# Substitutions in a minibinder against a histidine triad nucleotide-binding protein

Target, a histidine triad nucleotide-binding protein from Alphaproteobacteria: MYNSDNVFAKILGGQIPCKQVYSNEYALAFCDVNPRAKTHVLVIPRGAYTDIYDFTANAPAELQRGFWDAVRATVDTLGLNGNFRVVANTGAGAGQSVFHFHLHIMSDERFKTDF

Starting minibinder, 91 residues: GDEELKKKLEEFKEELVKEYGENKVNQFFDILGYYILLSYAEKEEPTEDSFIKYLKKNSEADEETIELFRKIFRELIKKFGKRVFEFLANQ

Backbone model:
Amino acid sequence: MYNSDNVFAKILGGQIPCKQVYSNEYALAFCDVNPRAKTHVLVIPRGAYTDIYDFTANAPAELQRGFWDAVRATVDTLGLNGNFRVVANTGAGAGQSVFHFHLHIMSDERFKTDF
Amino acid sequence: GDEELKKKLEEFKEELVKEYGENKVNQFFDILGYYILLSYAEKEEPTEDSFIKYLKKNSEADEETIELFRKIFRELIKKFGKRVFEFLANQ
């Protein structure tokens, strides 16, 4: 189910470098290597969870709280002034390409799409 | 300079999107970006063969997608040369 050879696991292990934005005991935030907005940062937990469904079901409470603290701290670090999207894609059909749970924090002057 | 390369690369990406769709093109550049970062961390030069080996090991791409990404990788190098790798690793 979770494949530990994925690129985000390698980033967490220090095998692949990243442009770090924020880090705490429970999560790492770093710039997307292929940015699709003026601000495009990923936040990943420091644990082996495939997607949001896996993470919310199986991560310990402390890890889940620390992860959301990291999301908040990342937004603060980026100075987004209350204007950003947080997106979680689940499954290849919904656009998930790395099967380590991650959130996209995105901000731009004007998004082209509403939901 | 880097601004000219950035502009031409965006045009190249737009042409690819018209032909293959935004999702496929984003998938390609996501995978390529991390492959380049790994290659530099291991002090290895990015090549088509090692990119395809990486793609097979690090994705669930089917054979059709693998051959498509091989083709796009070749076109990228032909148009921009190897200098594009440093740009993609640092954007």

The site centered on a hydrophobic patch of target residues Val7, Phe8, Ile16 and Val33, bordered by Lys19, Asp32, Asn34 and Arg36. The binder's second helix laid Tyr34, Leu37 and Leu38 on the patch. Its Lys13 and Asp30 hydrogen-bonded to target Asn34, and its C-terminal backbone to target Lys19.

Every structure and binding outcome described here was computed, not measured. Each variant was compared with its parent, the working design, meaning the best design up to that point.

## Asparagine 26 to glutamate, phenylalanine 29 to valine, asparagine 90 to methionine

This variant was predicted to bind far more weakly than the starting design. Glu26 gained a salt bridge with target Arg36, and Val29 settled against target Asn34. However, Met90 lost the backbone hydrogen bond to target Lys19, and binder Gln91 released target Val33 and Pro35. Loosening the tail may have outweighed the gains.

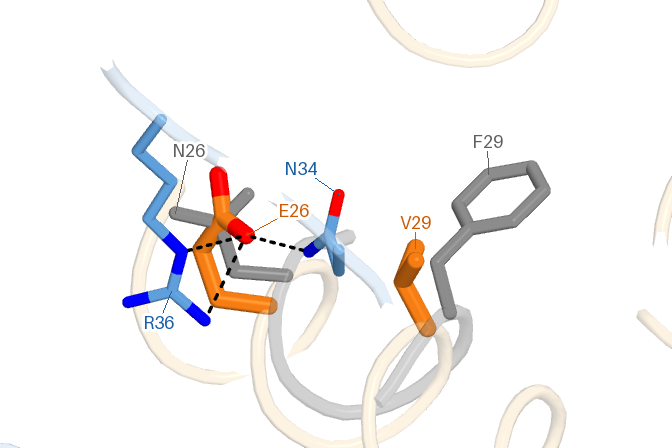
Asparagine 26 to glutamate and phenylalanine 29 to valine, with old side chains gray, new ones orange, and target Asn34 and Arg36 blue. In every panel, a dashed line is a polar contact in that particular model; the description keeps to bonds found in a majority of the models.

## Aspartate 30 to tyrosine, glycine 33 to asparagine, leucine 37 to tryptophan

These substitutions signaled a large loss of predicted affinity. The variant could not be placed reliably on the target. All three enlarged side chains on the second helix's binding face, so crowding is a possible cause.

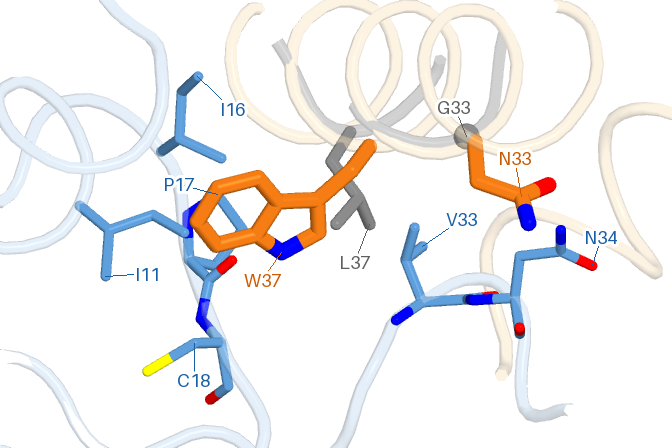
Leucine 37 to tryptophan and glycine 33 to asparagine, overlaid on the earlier pose near target Ile16, Val33 and Asn34.

## Isoleucine 31 to asparagine

With isoleucine 31 changed to asparagine, predicted binding rose. Neither residue at this second-helix position touched the target consistently, but binder Asp30 gained a hydrogen bond to target Ser97, and binder Tyr54 met target Val7. The benefit was probably indirect, and the variant became the working design.

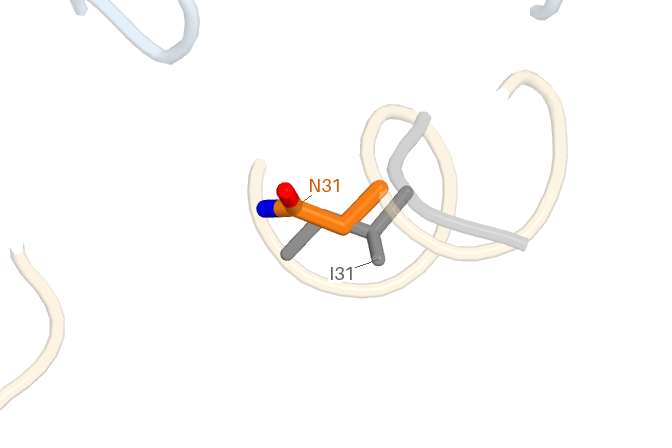
Isoleucine 31 to asparagine, with no target residue near enough to show.

## Leucine 37 to isoleucine, leucine 38 to glutamate, asparagine 58 to phenylalanine

The models made this a likely better binder than the working design. Ile37 kept the contact with target Val33. Glu38 lay against target Val7 and Ile16 and, like binder Glu42, formed a salt bridge with target Lys10. On the third helix, Phe58 covered target Asn3, Asp5 and Asn6, a loop that asparagine had only grazed. Charge pairing and added packing may both have helped, and all three substitutions were carried forward.

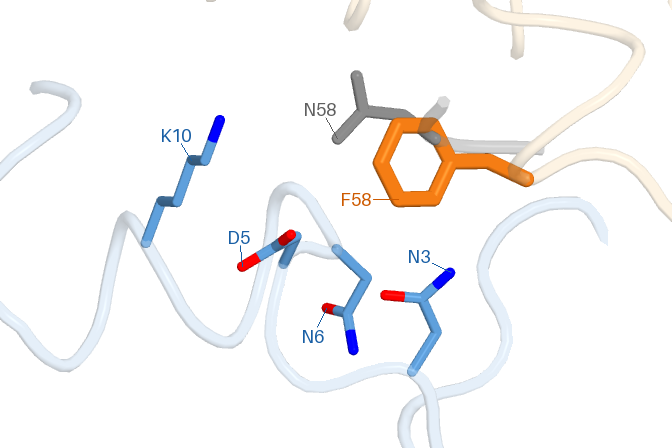
Asparagine 58 to phenylalanine, with target Asn3, Asp5, Asn6 and Lys10.

## Phenylalanine 29 to arginine, tyrosine 34 to isoleucine, isoleucine 37 to threonine

Together these appeared to leave computed affinity far lower. No dependable binding arrangement emerged. Tyr34 had contacted target Val7, Phe8, Val33 and Val98, and smaller side chains at 34 and 37 may have covered that nonpolar surface poorly.

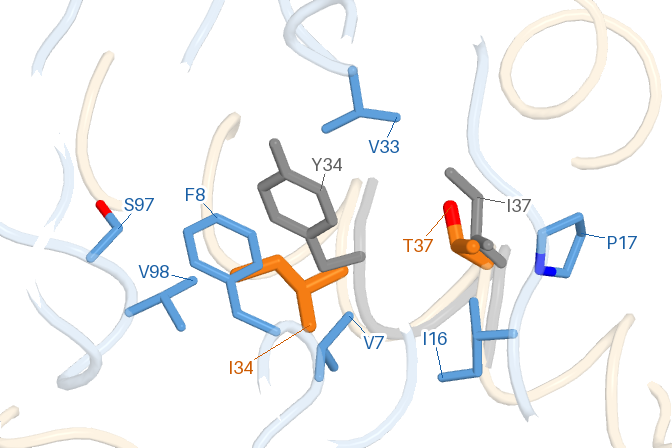
Tyrosine 34 to isoleucine and isoleucine 37 to threonine, overlaid on the earlier pose near target Val7, Phe8, Val33 and Val98.

## Glutamate 60 to aspartate

Glutamate 60 to aspartate made little difference to predicted binding and was not adopted. The shorter loop residue still rested on target Phe99, suggesting that the extra methylene was dispensable.

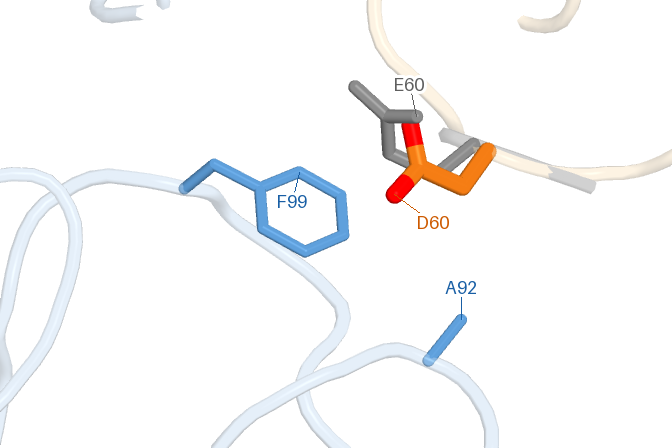
Glutamate 60 to aspartate, with target Ala92 and Phe99.

## Glutamine 27 to isoleucine, glutamate 38 to methionine, phenylalanine 58 to tyrosine

This variant was modelled as binding more weakly than the working design. Ile27 reached target Gly95, and Tyr58 hydrogen-bonded to the backbone of target Asp5. Met38 kept the packing but had no charge to pair with target Lys10, while binder Tyr34 lost its hydrogen bond to the backbone of target Val33. Either loss could have contributed.

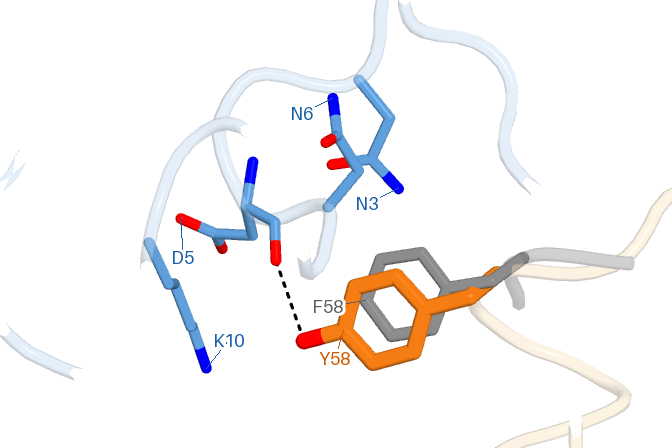
Phenylalanine 58 to tyrosine, with target Asn3, Asp5, Asn6 and Lys10.

## Asparagine 31 to isoleucine

Returning asparagine 31 to isoleucine pointed to a large loss of predicted affinity. Both residues merely brushed target Ser97. Elsewhere, binder Tyr34 lost its hydrogen bond to target Val33, Ala41 left target Ile16, and Glu42 parted from target Lys10. Position 31 apparently influenced how the whole helix sat.

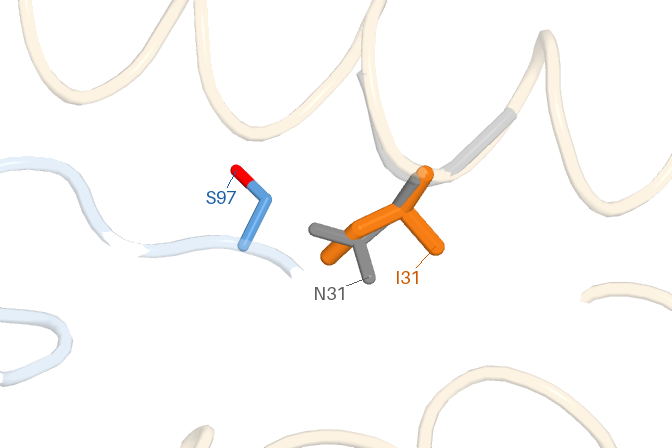
Asparagine 31 to isoleucine, with target Ser97.

## Serine 59 to glycine

With serine 59 changed to glycine, predicted binding dropped. Serine had only skimmed target Ala92 and Phe99, and glycine made no lasting contact. Binder Lys57 lost its salt bridge with target Asp5 and approached the like charge of target Lys10, perhaps because the loop had become more flexible.

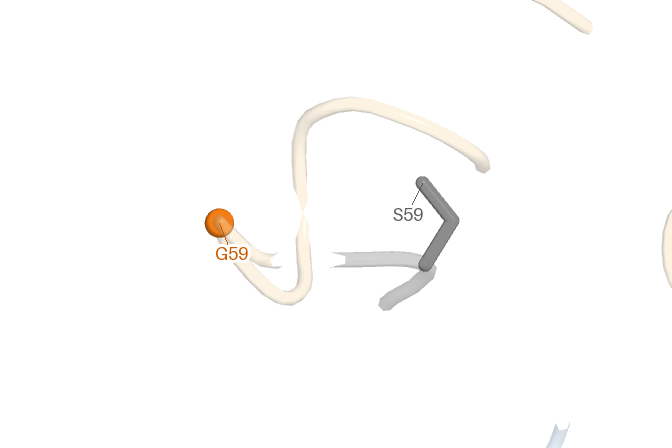
Serine 59 to glycine, with the old binder overlaid on the new pose and no target residue in range.

## Isoleucine 37 to leucine, phenylalanine 58 to leucine, glutamate 60 to glycine

This combination was predicted to be roughly on par with the working design, which was retained. Leu37 still touched target Val33. Leu58 held target Asp5 and Asn6 but not Asn3, and Gly60 largely gave up target Phe99. These positions seemed tolerant, although opposing effects could have cancelled.

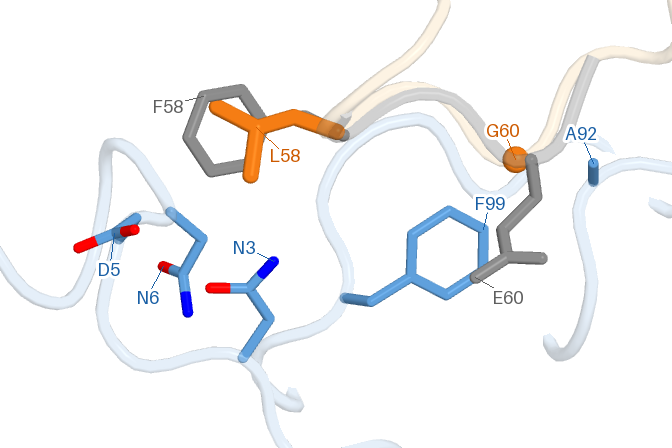
Phenylalanine 58 to leucine and glutamate 60 to glycine, with target Asn3, Asp5, Asn6 and Phe99.

## Aspartate 30 to tryptophan, tyrosine 34 to methionine, glutamine 91 to isoleucine

These substitutions seemed to leave modelled affinity far lower. The binder's placement became uncertain. Asp30 had hydrogen-bonded to target Asn34 and Ser97 and paired with target Arg36, a network tryptophan was unlikely to replace. The ring at 34 and the terminal glutamine disappeared too, so no single cause could be assigned.

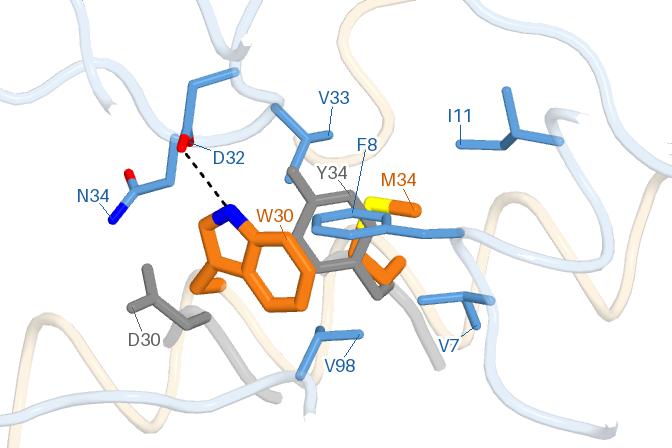
Aspartate 30 to tryptophan and tyrosine 34 to methionine, with target Phe8, Asp32, Val33 and Asn34.

## Tyrosine 54 to aspartate

Tyrosine 54 to aspartate made predicted binding much weaker. This third-helix position lost its contact with target Val7, and binder Glu42 no longer paired with target Lys10. A short, charged side chain was presumably a poor replacement for a ring against valine.

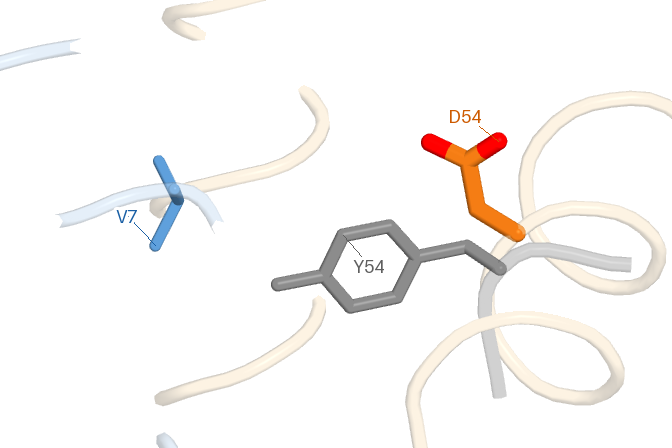
Tyrosine 54 to aspartate, with target Val7.

## Phenylalanine 29 to arginine

The phenylalanine 29 to arginine variant was computed to bind more weakly than the working design. A glancing contact with target Asn34 became a backbone hydrogen bond, but binder Lys13 and Asp30 lost their bonds to that same residue. The substitution may have disrupted a more useful polar network.

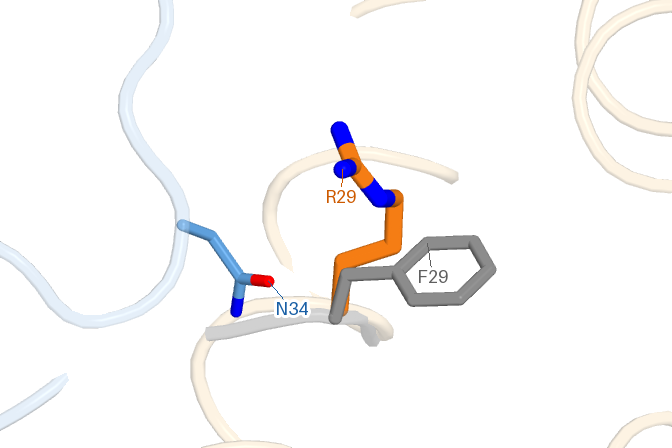
Phenylalanine 29 to arginine, with target Asn34.

## Serine 59 to asparagine

Serine 59 to asparagine signaled a loss of predicted affinity. Serine's faint target contacts vanished, binder Tyr54 left target Val7, and binder Glu42 separated from target Lys10. Since both smaller and larger residues fared worse, serine may have helped to shape the loop.

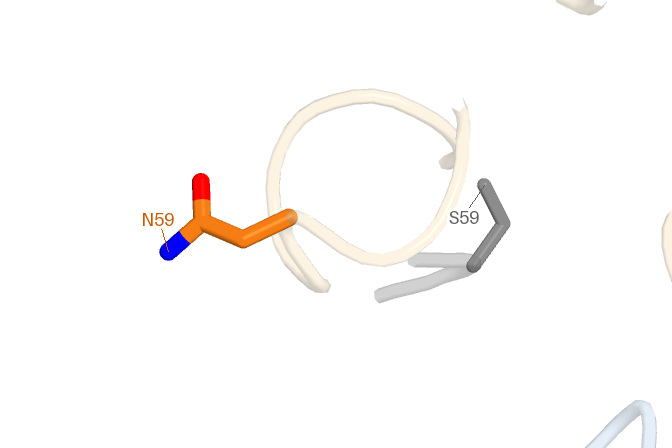
Serine 59 to asparagine, with the old binder overlaid on the new pose and no target residue close enough to draw.

## Tyrosine 54 to leucine

With tyrosine 54 changed to leucine, modelled binding fell. As with aspartate, the contact with target Val7 and the salt bridge from binder Glu42 to target Lys10 were lost. The penalty was milder, suggesting that hydrophobicity helped but could not replace the ring's reach.

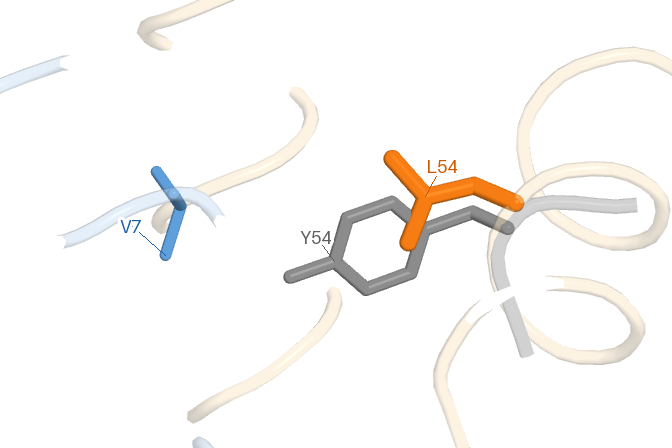
Tyrosine 54 to leucine, with target Val7.

## Glutamine 27 to serine

Glutamine 27 to serine gave a binder expected to match the working design, and it was not kept. Both side chains scarcely reached target Ser97, so there was probably little to lose.

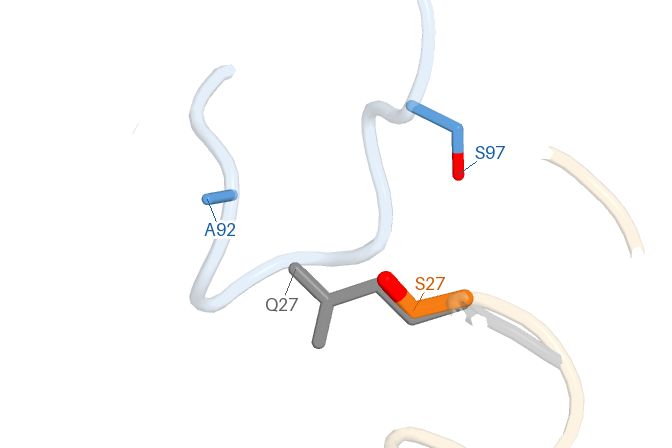
Glutamine 27 to serine, with target Ala92 and Ser97.

## Glutamate 38 to tyrosine

Glutamate 38 to tyrosine appeared to leave predicted affinity much lower. The ring lay against target Lys10, but the salt bridge and the packing with target Val7 and Ile16 were gone. Glutamate probably suited this boundary by offering methylenes to the patch and a carboxylate to the lysine.

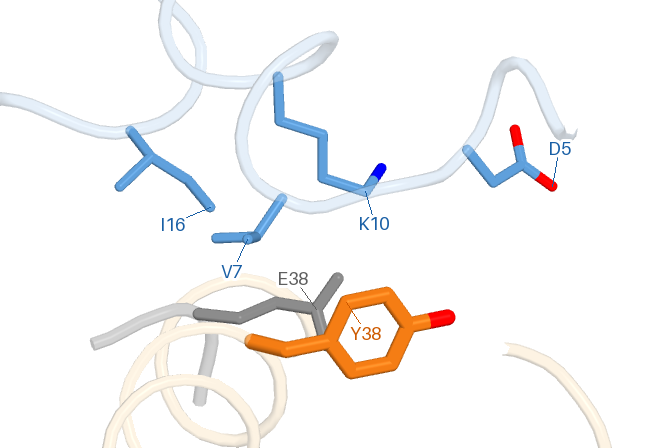
Glutamate 38 to tyrosine, with target Val7, Lys10 and Ile16.

## Glutamine 91 to glutamate

Glutamine 91 to glutamate made computed binding weaker. The terminal residue lost its hydrogen bonds to target Lys19 and Val33 and its contact with target Pro35. Unlike an amide, a carboxylate cannot donate a hydrogen bond to a backbone carbonyl, which may explain the release.

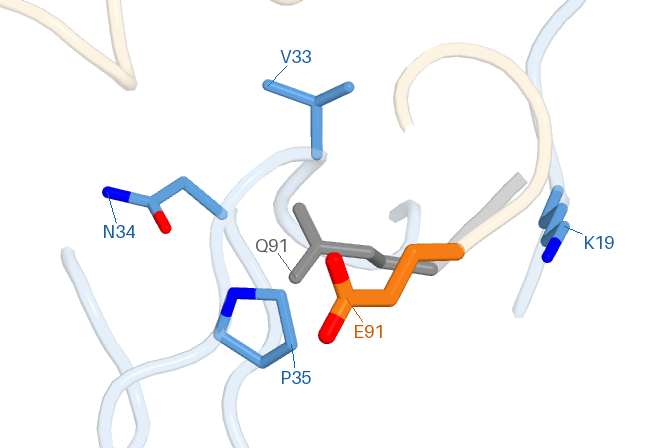
Glutamine 91 to glutamate, with target Lys19, Val33 and Pro35.

## Tyrosine 34 to tryptophan

The tyrosine 34 to tryptophan variant was predicted to bind more strongly than the working design and replaced it. Trp34 kept contact with target Val7, Phe8, Val33 and Val98 and extended to target Ile11, Phe30 and Asp32. The broader indole apparently outweighed the loss of hydrogen bonds from tyrosine to target Val33 and from binder Lys13 to target Asn34.

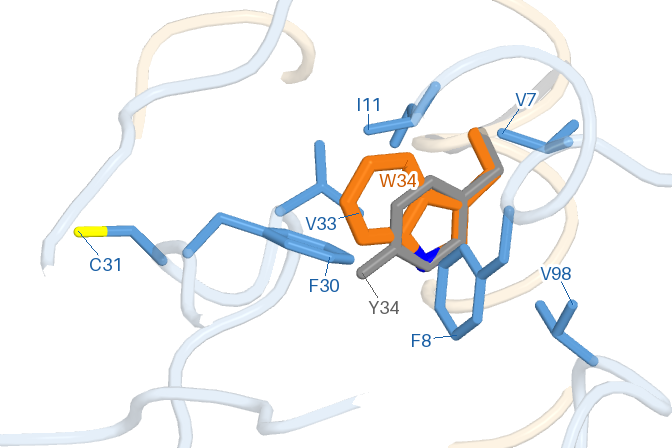
Tyrosine 34 to tryptophan, with target Val7, Phe8, Ile11, Phe30, Val33 and Val98.

## The final design and what the target favored

The best design carried Asn31, Trp34, Ile37, Glu38 and Phe58. It was predicted to bind far better than the start, with a confidently modelled interface.

Final sequence: GDEELKKKLEEFKEELVKEYGENKVNQFFDNLGWYIIESYAEKEEPTEDSFIKYLKKFSEADEETIELFRKIFRELIKKFGKRVFEFLANQ

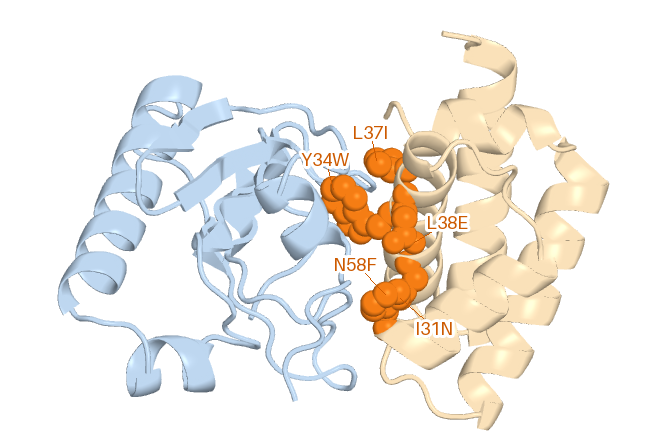
The final complex, with the target pale blue, the binder pale orange, and side chains that differ from the start as orange spheres.

The predictions favored an interface carried by the binder's second helix, with a large aromatic at 34, preferably tryptophan, on the hydrophobic patch and an aliphatic residue at 37 against target Val33. Around this core, they favored glutamates at 38 and 42 facing target Lys10 and retained Asp30 between target Asn34 and Ser97, although positions 30, 37 and 42 were never tested alone. Further support came from binder Tyr54 on target Val7 and from the amide of binder Gln91 at the backbone of target Val33.

Binder Asn31 and Ser59 were preferred despite little direct contact, whereas 27, 60 and possibly 58 tolerated some change. The predictions argued against isoleucine at 31, arginine at 29, tyrosine at 38, removing the ring at 54, an acidic side chain at 91, and enlarging several residues on the binding face at once.